# Substitutions in a minibinder against a Mutator family transposase

The target was a Mutator family transposase from *Streptomyces*.

Target sequence: MADKVREDDAIRGVVERLTSAFSATHSPADVEAAVAKTHASFMDRPVREFVPVLVERKARALLSESSG

Starting minibinder: SLKKDIRKGKRRTKKSVKRKVKKASPEIRKEAREKFEKGVEKIFKKVIKILTEDDDKKLEKYLKELQQALDEVARWVKKKIKKEKKKQ

This is the structural model for those sequences.
Amino acid sequence: MADKVREDDAIRGVVERLTSAFSATHSPADVEAAVAKTHASFMDRPVREFVPVLVERKARALLSESSG
Amino acid sequence: SLKKDIRKGKRRTKKSVKRKVKKASPEIRKEAREKFEKGVEKIFKKVIKILTEDDDKKLEKYLKELQQALDEVARWVKKKIKKEKKKQ
């Protein structure tokens, strides 16, 4: 229960940071979609502690590759 | 900072393993401790060391290795606890 809340709060922080970082090239909706897709790719992992770290790094890479 | 997050995560994951085996036999508790120490702690050290270097590709590689090693320990613990319950 508390771990799920902590994870969700951390993911919200990821969205906020990436929205700010990519505001010149991507809409907030694009950032939210990239984070959600990346987060979904980790949903079956048994250890959740580092999922937000991995999500931020992978979503950042995706957004960097798609910026035009 | 990411370094602080990784250190906190190490403490939390180690505590999580200890909690999950708290009521298991002393042999399983010792095995879980050794599994974490031998399988995971070296990778945590590699991640922390690489954070002081500007090598993003190695950091990605080590973070992936860390997640995989933690998942292996978690799966091992789940299997051992399930097996111990069947013997009772």

All structures and binding outcomes described here were computed rather than measured.

## Leucine in place of Asp56

Asp56, in the binder's third helix, formed a salt bridge with target Arg57. In prediction, the leucine variant looked like a far worse binder than the starting design, which remained the current lead. It could not be placed reliably on the target. Leucine cannot pair with arginine's charge, so losing the bridge was a likely cause.

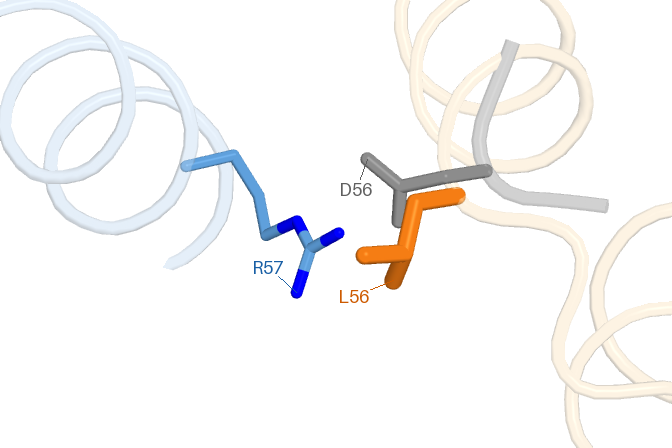
Leucine (orange) in place of Asp56 (gray), beside target Arg57 (blue). These views use one predicted model apiece and draw its polar contacts as dashes; a bond that most other predictions lack is treated as absent in the text.

## Tryptophan in place of Asp56, isoleucine in place of Leu63

Both original residues met target Arg57 from the third helix, Asp56 by charge and Leu63 by packing. Under these substitutions, predicted affinity fell steeply, and both were dropped. No dependable bound structure emerged. Removing the aspartate may have sufficed, leaving the effect of isoleucine unknown.

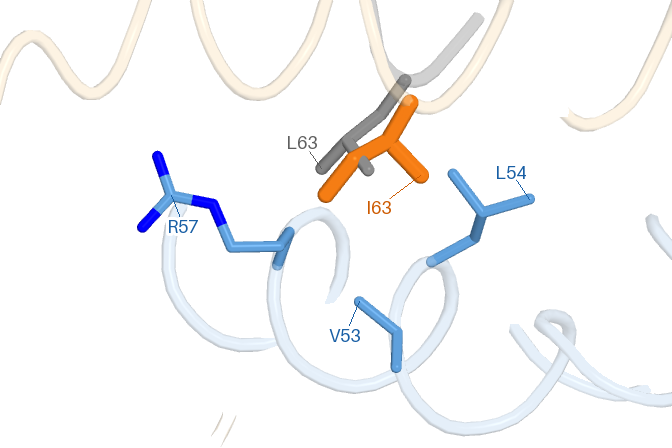
Isoleucine in place of Leu63, with target Val53, Leu54 and Arg57.

## Aspartate in place of Glu41, alanine in place of Leu70

Glu41, in the binder's second helix, had no stable target contact, while Leu70, in the third, rested against target Val47 and Phe50. Modelled target engagement improved, and this variant became the current lead.

Asp41 stayed out of contact, and Ala70 retained only target Val47. In the first helix, Asp5 and Ile6 reached target Val53, Leu2 shifted from there to target Arg57, and target Glu49 lost its salt bridge to binder Arg12 and its packing with Thr13. The smaller alanine may have let the helices settle differently, although neither substitution was tested alone.

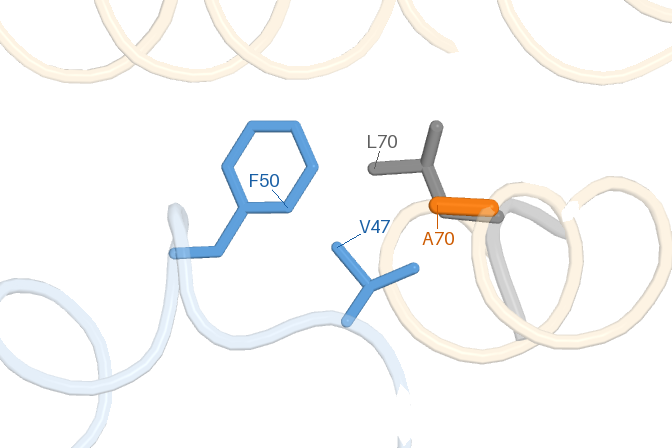
Alanine in place of Leu70, with target Val47 and Phe50.

## Valine in place of Gly9, tyrosine in place of Arg75

Gly9, in the first helix, grazed target Glu49 and Phe50, and Arg75, in the third, lay against target Pro46. Predicted binding deteriorated sharply, and the current lead stood.

Val9 packed against both of glycine's neighbors and Tyr75 kept the proline contact, but binder Asp5 and Ile6 lost target Val53, and Thr13 lost target Val47. The branched valine plausibly pushed the first helix away.

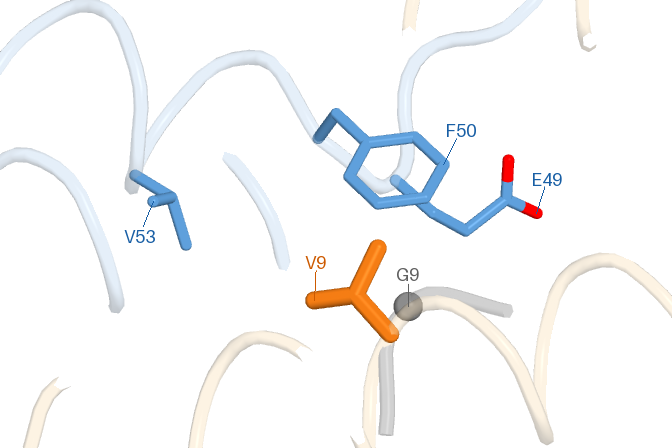
Valine in place of Gly9, with target Glu49, Phe50 and Val53.

## Tryptophan in place of Leu2, glutamate in place of Arg12

In the first helix, Leu2 touched target Arg57, while Arg12 packed against target Glu49 near the like charge of target Arg6. The variant's computed binding was judged far worse than the current lead's.

Trp2 spread across target Val53, Glu56 and Arg57, and Glu12 stayed against target Glu49. Repulsion between these adjacent glutamates may have outweighed any relief from separating the arginines, though tryptophan's bulk could also have contributed.

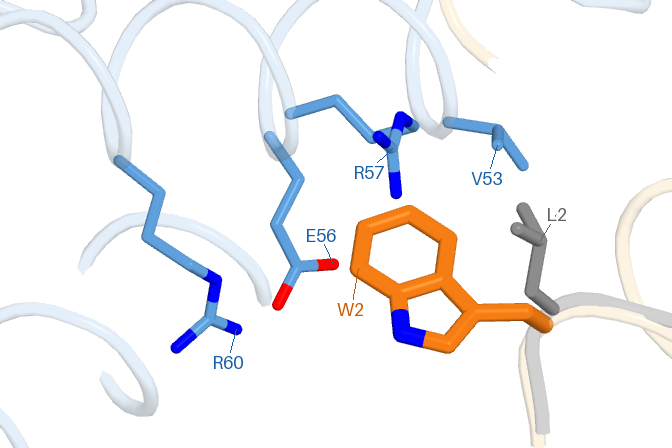
Tryptophan in place of Leu2, with target Val53, Glu56, Arg57 and Arg60.

## Histidine in place of Leu63

Binder Leu63 lay against target Leu54 and Arg57. Carrying histidine, the binder was predicted to underperform the current lead by a wide margin, and its position on the target became uncertain. A polar ring probably suited the target's leucine and the hydrocarbon stem of its arginine poorly.

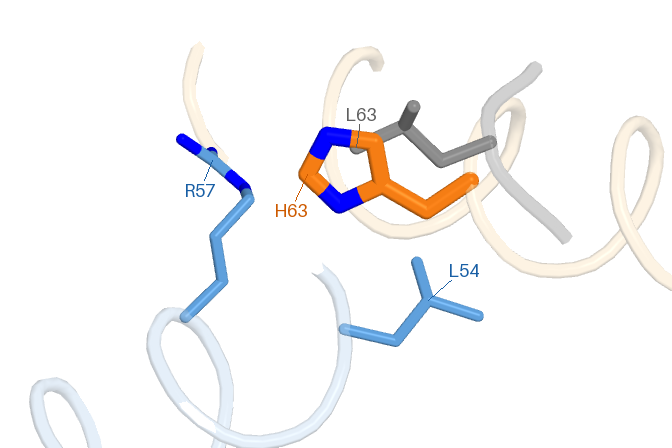
Histidine in place of Leu63, overlaid on the earlier design's pose, with target Leu54 and Arg57.

## Phenylalanine in place of Leu2, arginine in place of Lys10

Binder Leu2 contacted target Arg57, and Lys10, also in the first helix, brushed target Phe50. The modelled variant looked neither better nor worse than the current lead and was set aside. Phe2 covered target Val53 and Arg57, and Arg10 leaned on target Phe50, but the extra packing brought no evident benefit.

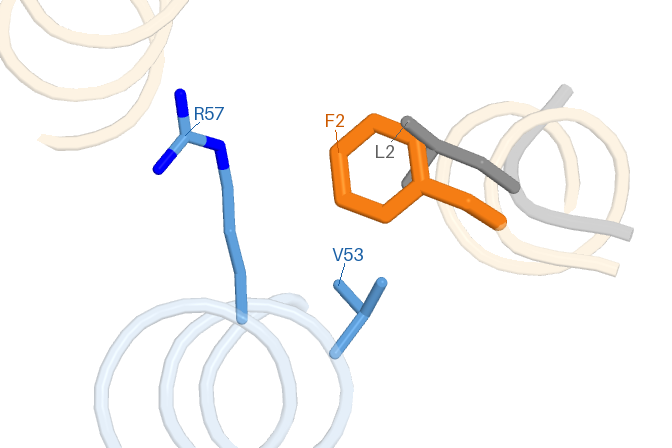
Phenylalanine in place of Leu2, with target Val53 and Arg57.

## Aspartate in place of Lys64

Lys64, in the third helix, had no persistent partner on the target. Under this charge reversal, predicted affinity moved upward, and the variant became the current lead.

Asp64 formed a salt bridge with target Lys58. Farther along the binder helix, packing against target Arg45 passed from Gln67 to Asp71, and Ala74 met target Pro46. The gain belonged to this substitution alone, probably because an attractive charge replaced a repulsive one beside a basic patch.

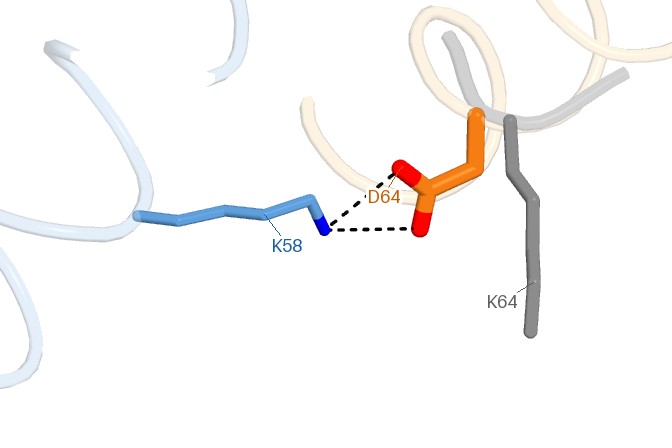
Aspartate in place of Lys64, with target Lys58.

## Alanine in place of Gly9, aspartate in place of Glu60

Binder Gly9 only skimmed target Glu49 and Phe50, whereas Glu60, in the third helix, both packed and paired with target Arg57. Computed engagement improved, and both substitutions entered the current lead.

Ala9 nestled against target Glu49 and Phe50, and the shorter Asp60 kept the salt bridge without the packing. Binder Lys10 replaced Ile6 against target Phe50, while Leu2 and Asp5 lost their packing on the target. A methyl group may have filled a space too small for valine, but its contribution was not separated from aspartate's.

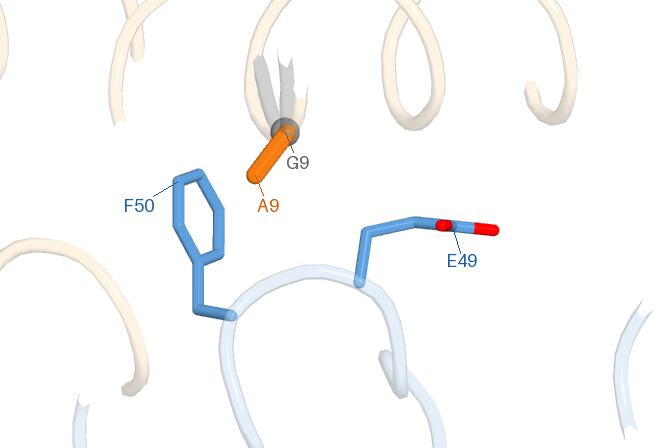
Alanine in place of Gly9, with target Glu49 and Phe50.

## Threonine in place of Ser16, aspartate in place of Gln68

Ser16, in the first helix, made no lasting contact, and Gln68, in the third, just reached target Arg45. Predicted binding held steady, leaving the current lead unchanged. Thr16 remained uninvolved, while Asp68 formed a salt bridge with that arginine. The cost of stripping water from the charges may have offset their attraction.

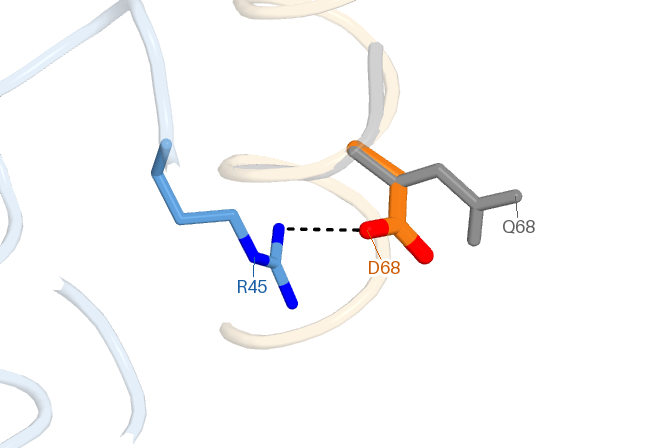
Aspartate in place of Gln68, with target Arg45.

## Alanine in place of Thr13

Thr13, in the first helix, sat against target Val47. The variant's computed binding was judged equivalent to the current lead's, and it was not kept. Ala13 touched target Glu49 instead, apparently an even exchange.

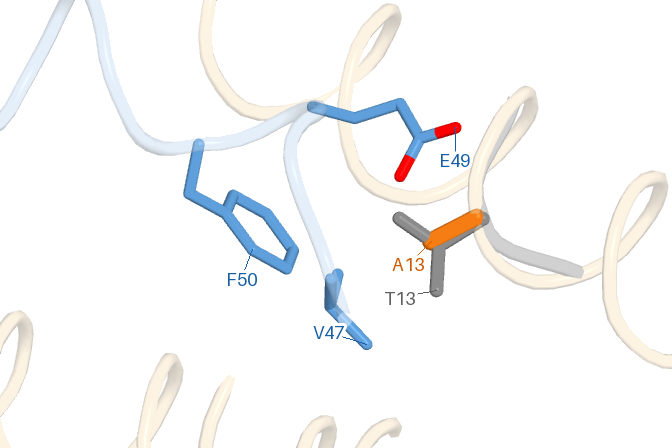
Alanine in place of Thr13, with target Val47, Glu49 and Phe50.

## Histidine in place of Lys10, alanine in place of Phe44

Binder Lys10 rested on target Phe50. Phe44, in the second helix, had done so at the start but no longer made regular contact. The variant was predicted to match the current lead, which was retained. His10 preserved the packing and Ala44 made none, suggesting that neither original side chain was essential to this interface.

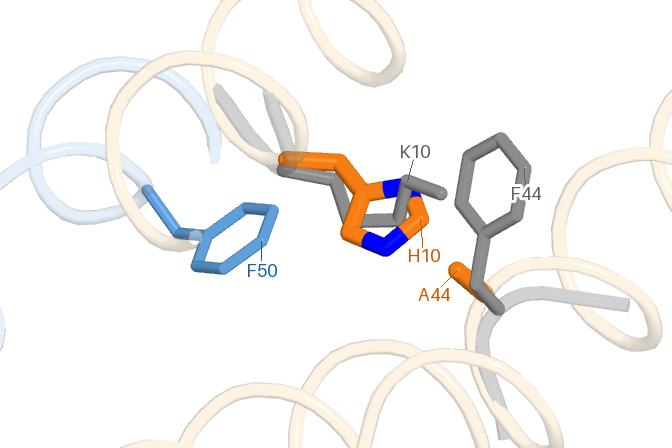
Histidine in place of Lys10 and alanine in place of Phe44, with target Phe50.

## Valine in place of both Ile6 and Ala9

Binder Ile6 lightly touched target Phe50 and Val53, and Ala9 fitted against target Glu49 and Phe50. In the models, the double valine variant looked like a much worse binder than the current lead.

Val6 grazed only target Phe50. Val9 kept alanine's partners, but binder Lys10, Arg12 and Thr13 lost their packing on target Phe50, Glu49 and Val47, respectively. Valine at position 9 had again accompanied a loosened first helix, strengthening the case for crowding, though it was never tested alone.

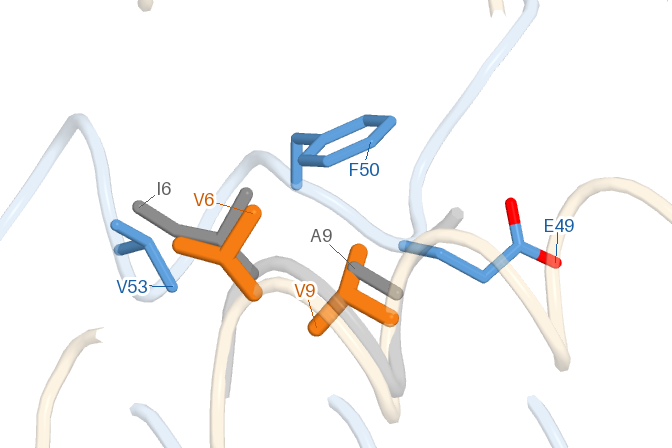
Valine in place of Ile6 and Ala9, with target Glu49, Phe50 and Val53.

## Alanine in place of Thr13, arginine in place of Lys22

Binder Thr13 touched target Val47, while Lys22, in a binder loop, had no consistent contact. Under these substitutions, predicted affinity hardly moved, and neither was adopted. Ala13 again switched to target Glu49, and Arg22 found no partner. Binder Asp71 lost its packing against target Arg45 at no apparent cost.

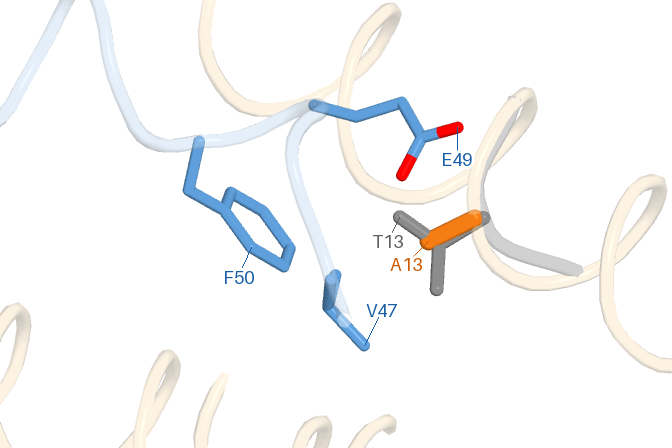
Alanine in place of Thr13, near target Val47, Glu49 and Phe50.

## Alanine in place of Thr13, aspartate in place of Gln68

In the current lead, Thr13 lay on target Val47 and Gln68 brushed target Arg45. The variant's modelled engagement was comparable, so it was not carried forward. Ala13 met target Glu49, Asp68 bridged to target Arg45, and binder Ala70 gained target Phe50. These added contacts did not explain the unchanged outcome.

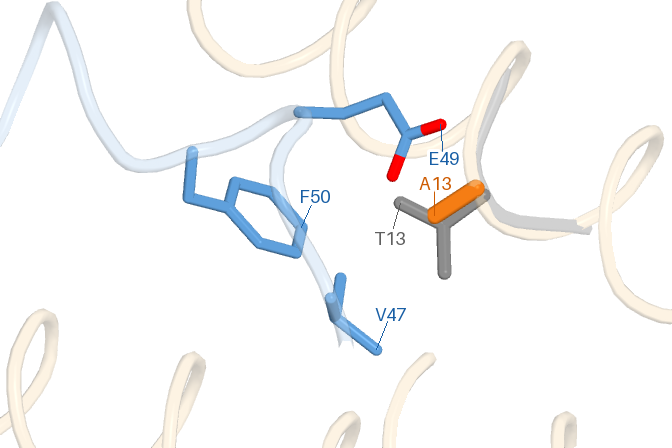
Alanine in place of Thr13, beside target Val47, Glu49 and Phe50.

## Tyrosine in place of Asp71, isoleucine in place of Arg75

Asp71, in the third helix, gripped a target loop: it packed against Arg45 and Pro46, formed a salt bridge with Arg45, and hydrogen-bonded to the Val47 backbone. Binder Arg75 also touched that proline. Expected binding deteriorated greatly versus the current lead.

Tyr71 retained only the proline, and Ile75 lost contact. Binder Lys10, Thr13 and Ala74 lost their packing too, although Ile6 and Leu63 gained target Val53. The likeliest cause was removal of the compact carboxylate, which could satisfy a charge and a backbone amide at once.

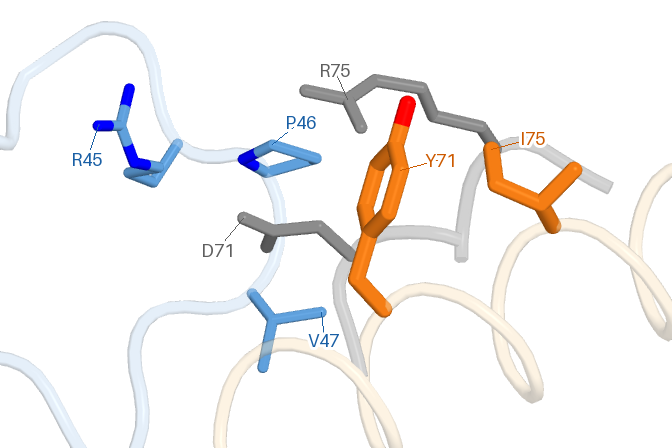
Tyrosine in place of Asp71 and isoleucine in place of Arg75, with target Arg45, Pro46 and Val47.

## Glutamine in place of Lys15, glycine in place of Lys80

Neither Lys15, in the first helix, nor Lys80, in the third, engaged the target steadily. Computed binding was judged level with that of the current lead, which stood. The replacements also stayed out of contact, probably explaining their tolerance.

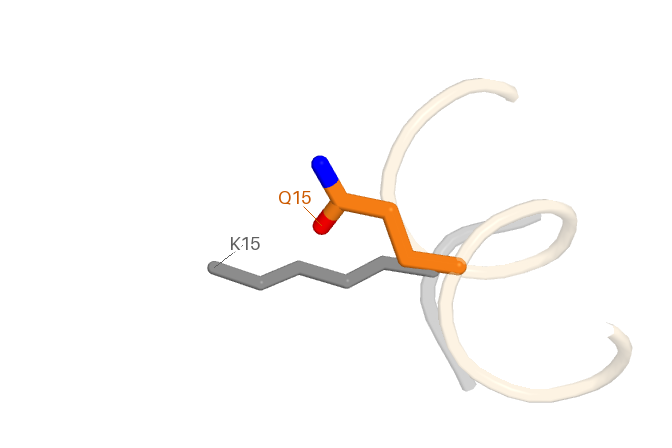
Glutamine in place of Lys15, with no target residue close enough to draw.

## Alanine in place of Asp5, phenylalanine in place of Arg75

Binder Asp5 scarcely reached target Val53, and Arg75 leaned on target Pro46. The variant matched the current lead in predicted binding and did not replace it. Both new residues kept those contacts, and binder Gln68 gained a hydrogen bond to target Arg45. Tolerance of an aromatic ring at position 75 pointed further to Val9 as the liability in the earlier Tyr75 variant.

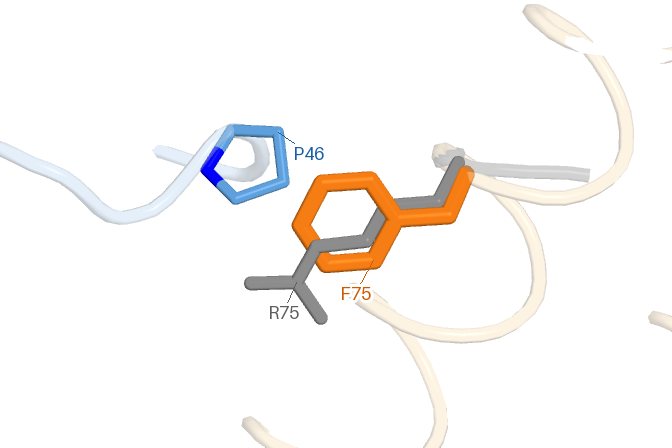
Phenylalanine in place of Arg75, with target Pro46.

## Valine in place of Arg75

Binder Arg75, lying against target Pro46, was here replaced alone. In prediction, the valine variant looked neither stronger nor weaker than the current lead. Val75 only grazed the proline and binder Ala74 lost it, while Gln67 gained packing on target Arg45. Close packing from position 75 thus seemed dispensable, implicating the loss of Asp71 in the Tyr71 variant.

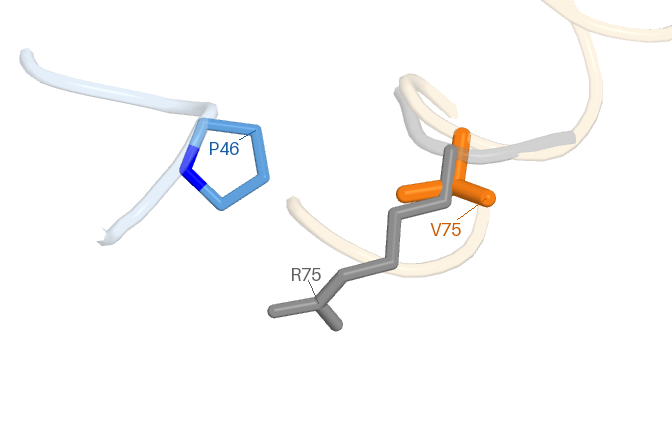
Valine in place of Arg75, with target Pro46.

## The final design and the target's preferences

The best design combined alanine in place of Gly9 and Leu70 with aspartate in place of Glu41, Glu60 and Lys64. It was predicted to bind far better than the starting design, with a confidently modelled interface.

Final sequence: SLKKDIRKAKRRTKKSVKRKVKKASPEIRKEAREKFEKGVDKIFKKVIKILTEDDDKKLDKYLDELQQAADEVARWVKKKIKKEKKKQ

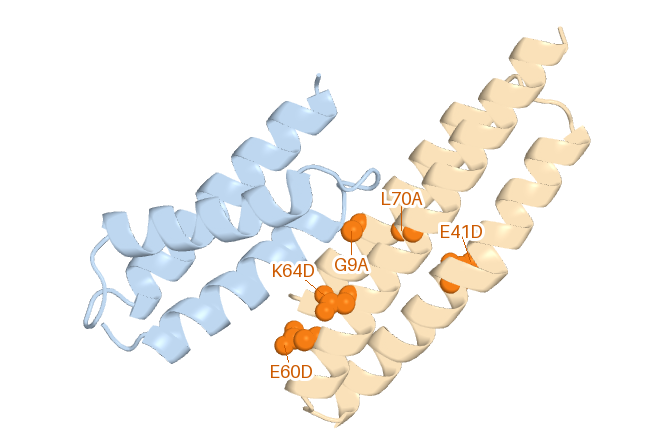
The final complex, with the target pale blue, the binder pale orange and the side chains that differ from the start as orange spheres.

The predictions favored an acidic third helix facing the target's basic residues: Asp56 and Asp60 for target Arg57, Asp64 for target Lys58, and Asp71 for target Arg45 and the Val47 backbone. A further acid at position 68 added nothing evident. Among these charges, nonpolar Leu63 covered target Leu54, supported by binder Leu59, Leu66 and Gln67, which were never varied.

Near target Val47, Glu49 and Phe50, the models favored designs with small alanines at binder positions 9 and 70, although each arrived with a second substitution. Binder positions 10, 13 and 75 accepted alternatives. The predictions argued against removing the carboxylate at 56 or 71, placing histidine at 63, enlarging position 9 to valine, or combining tryptophan at 2 with glutamate at 12.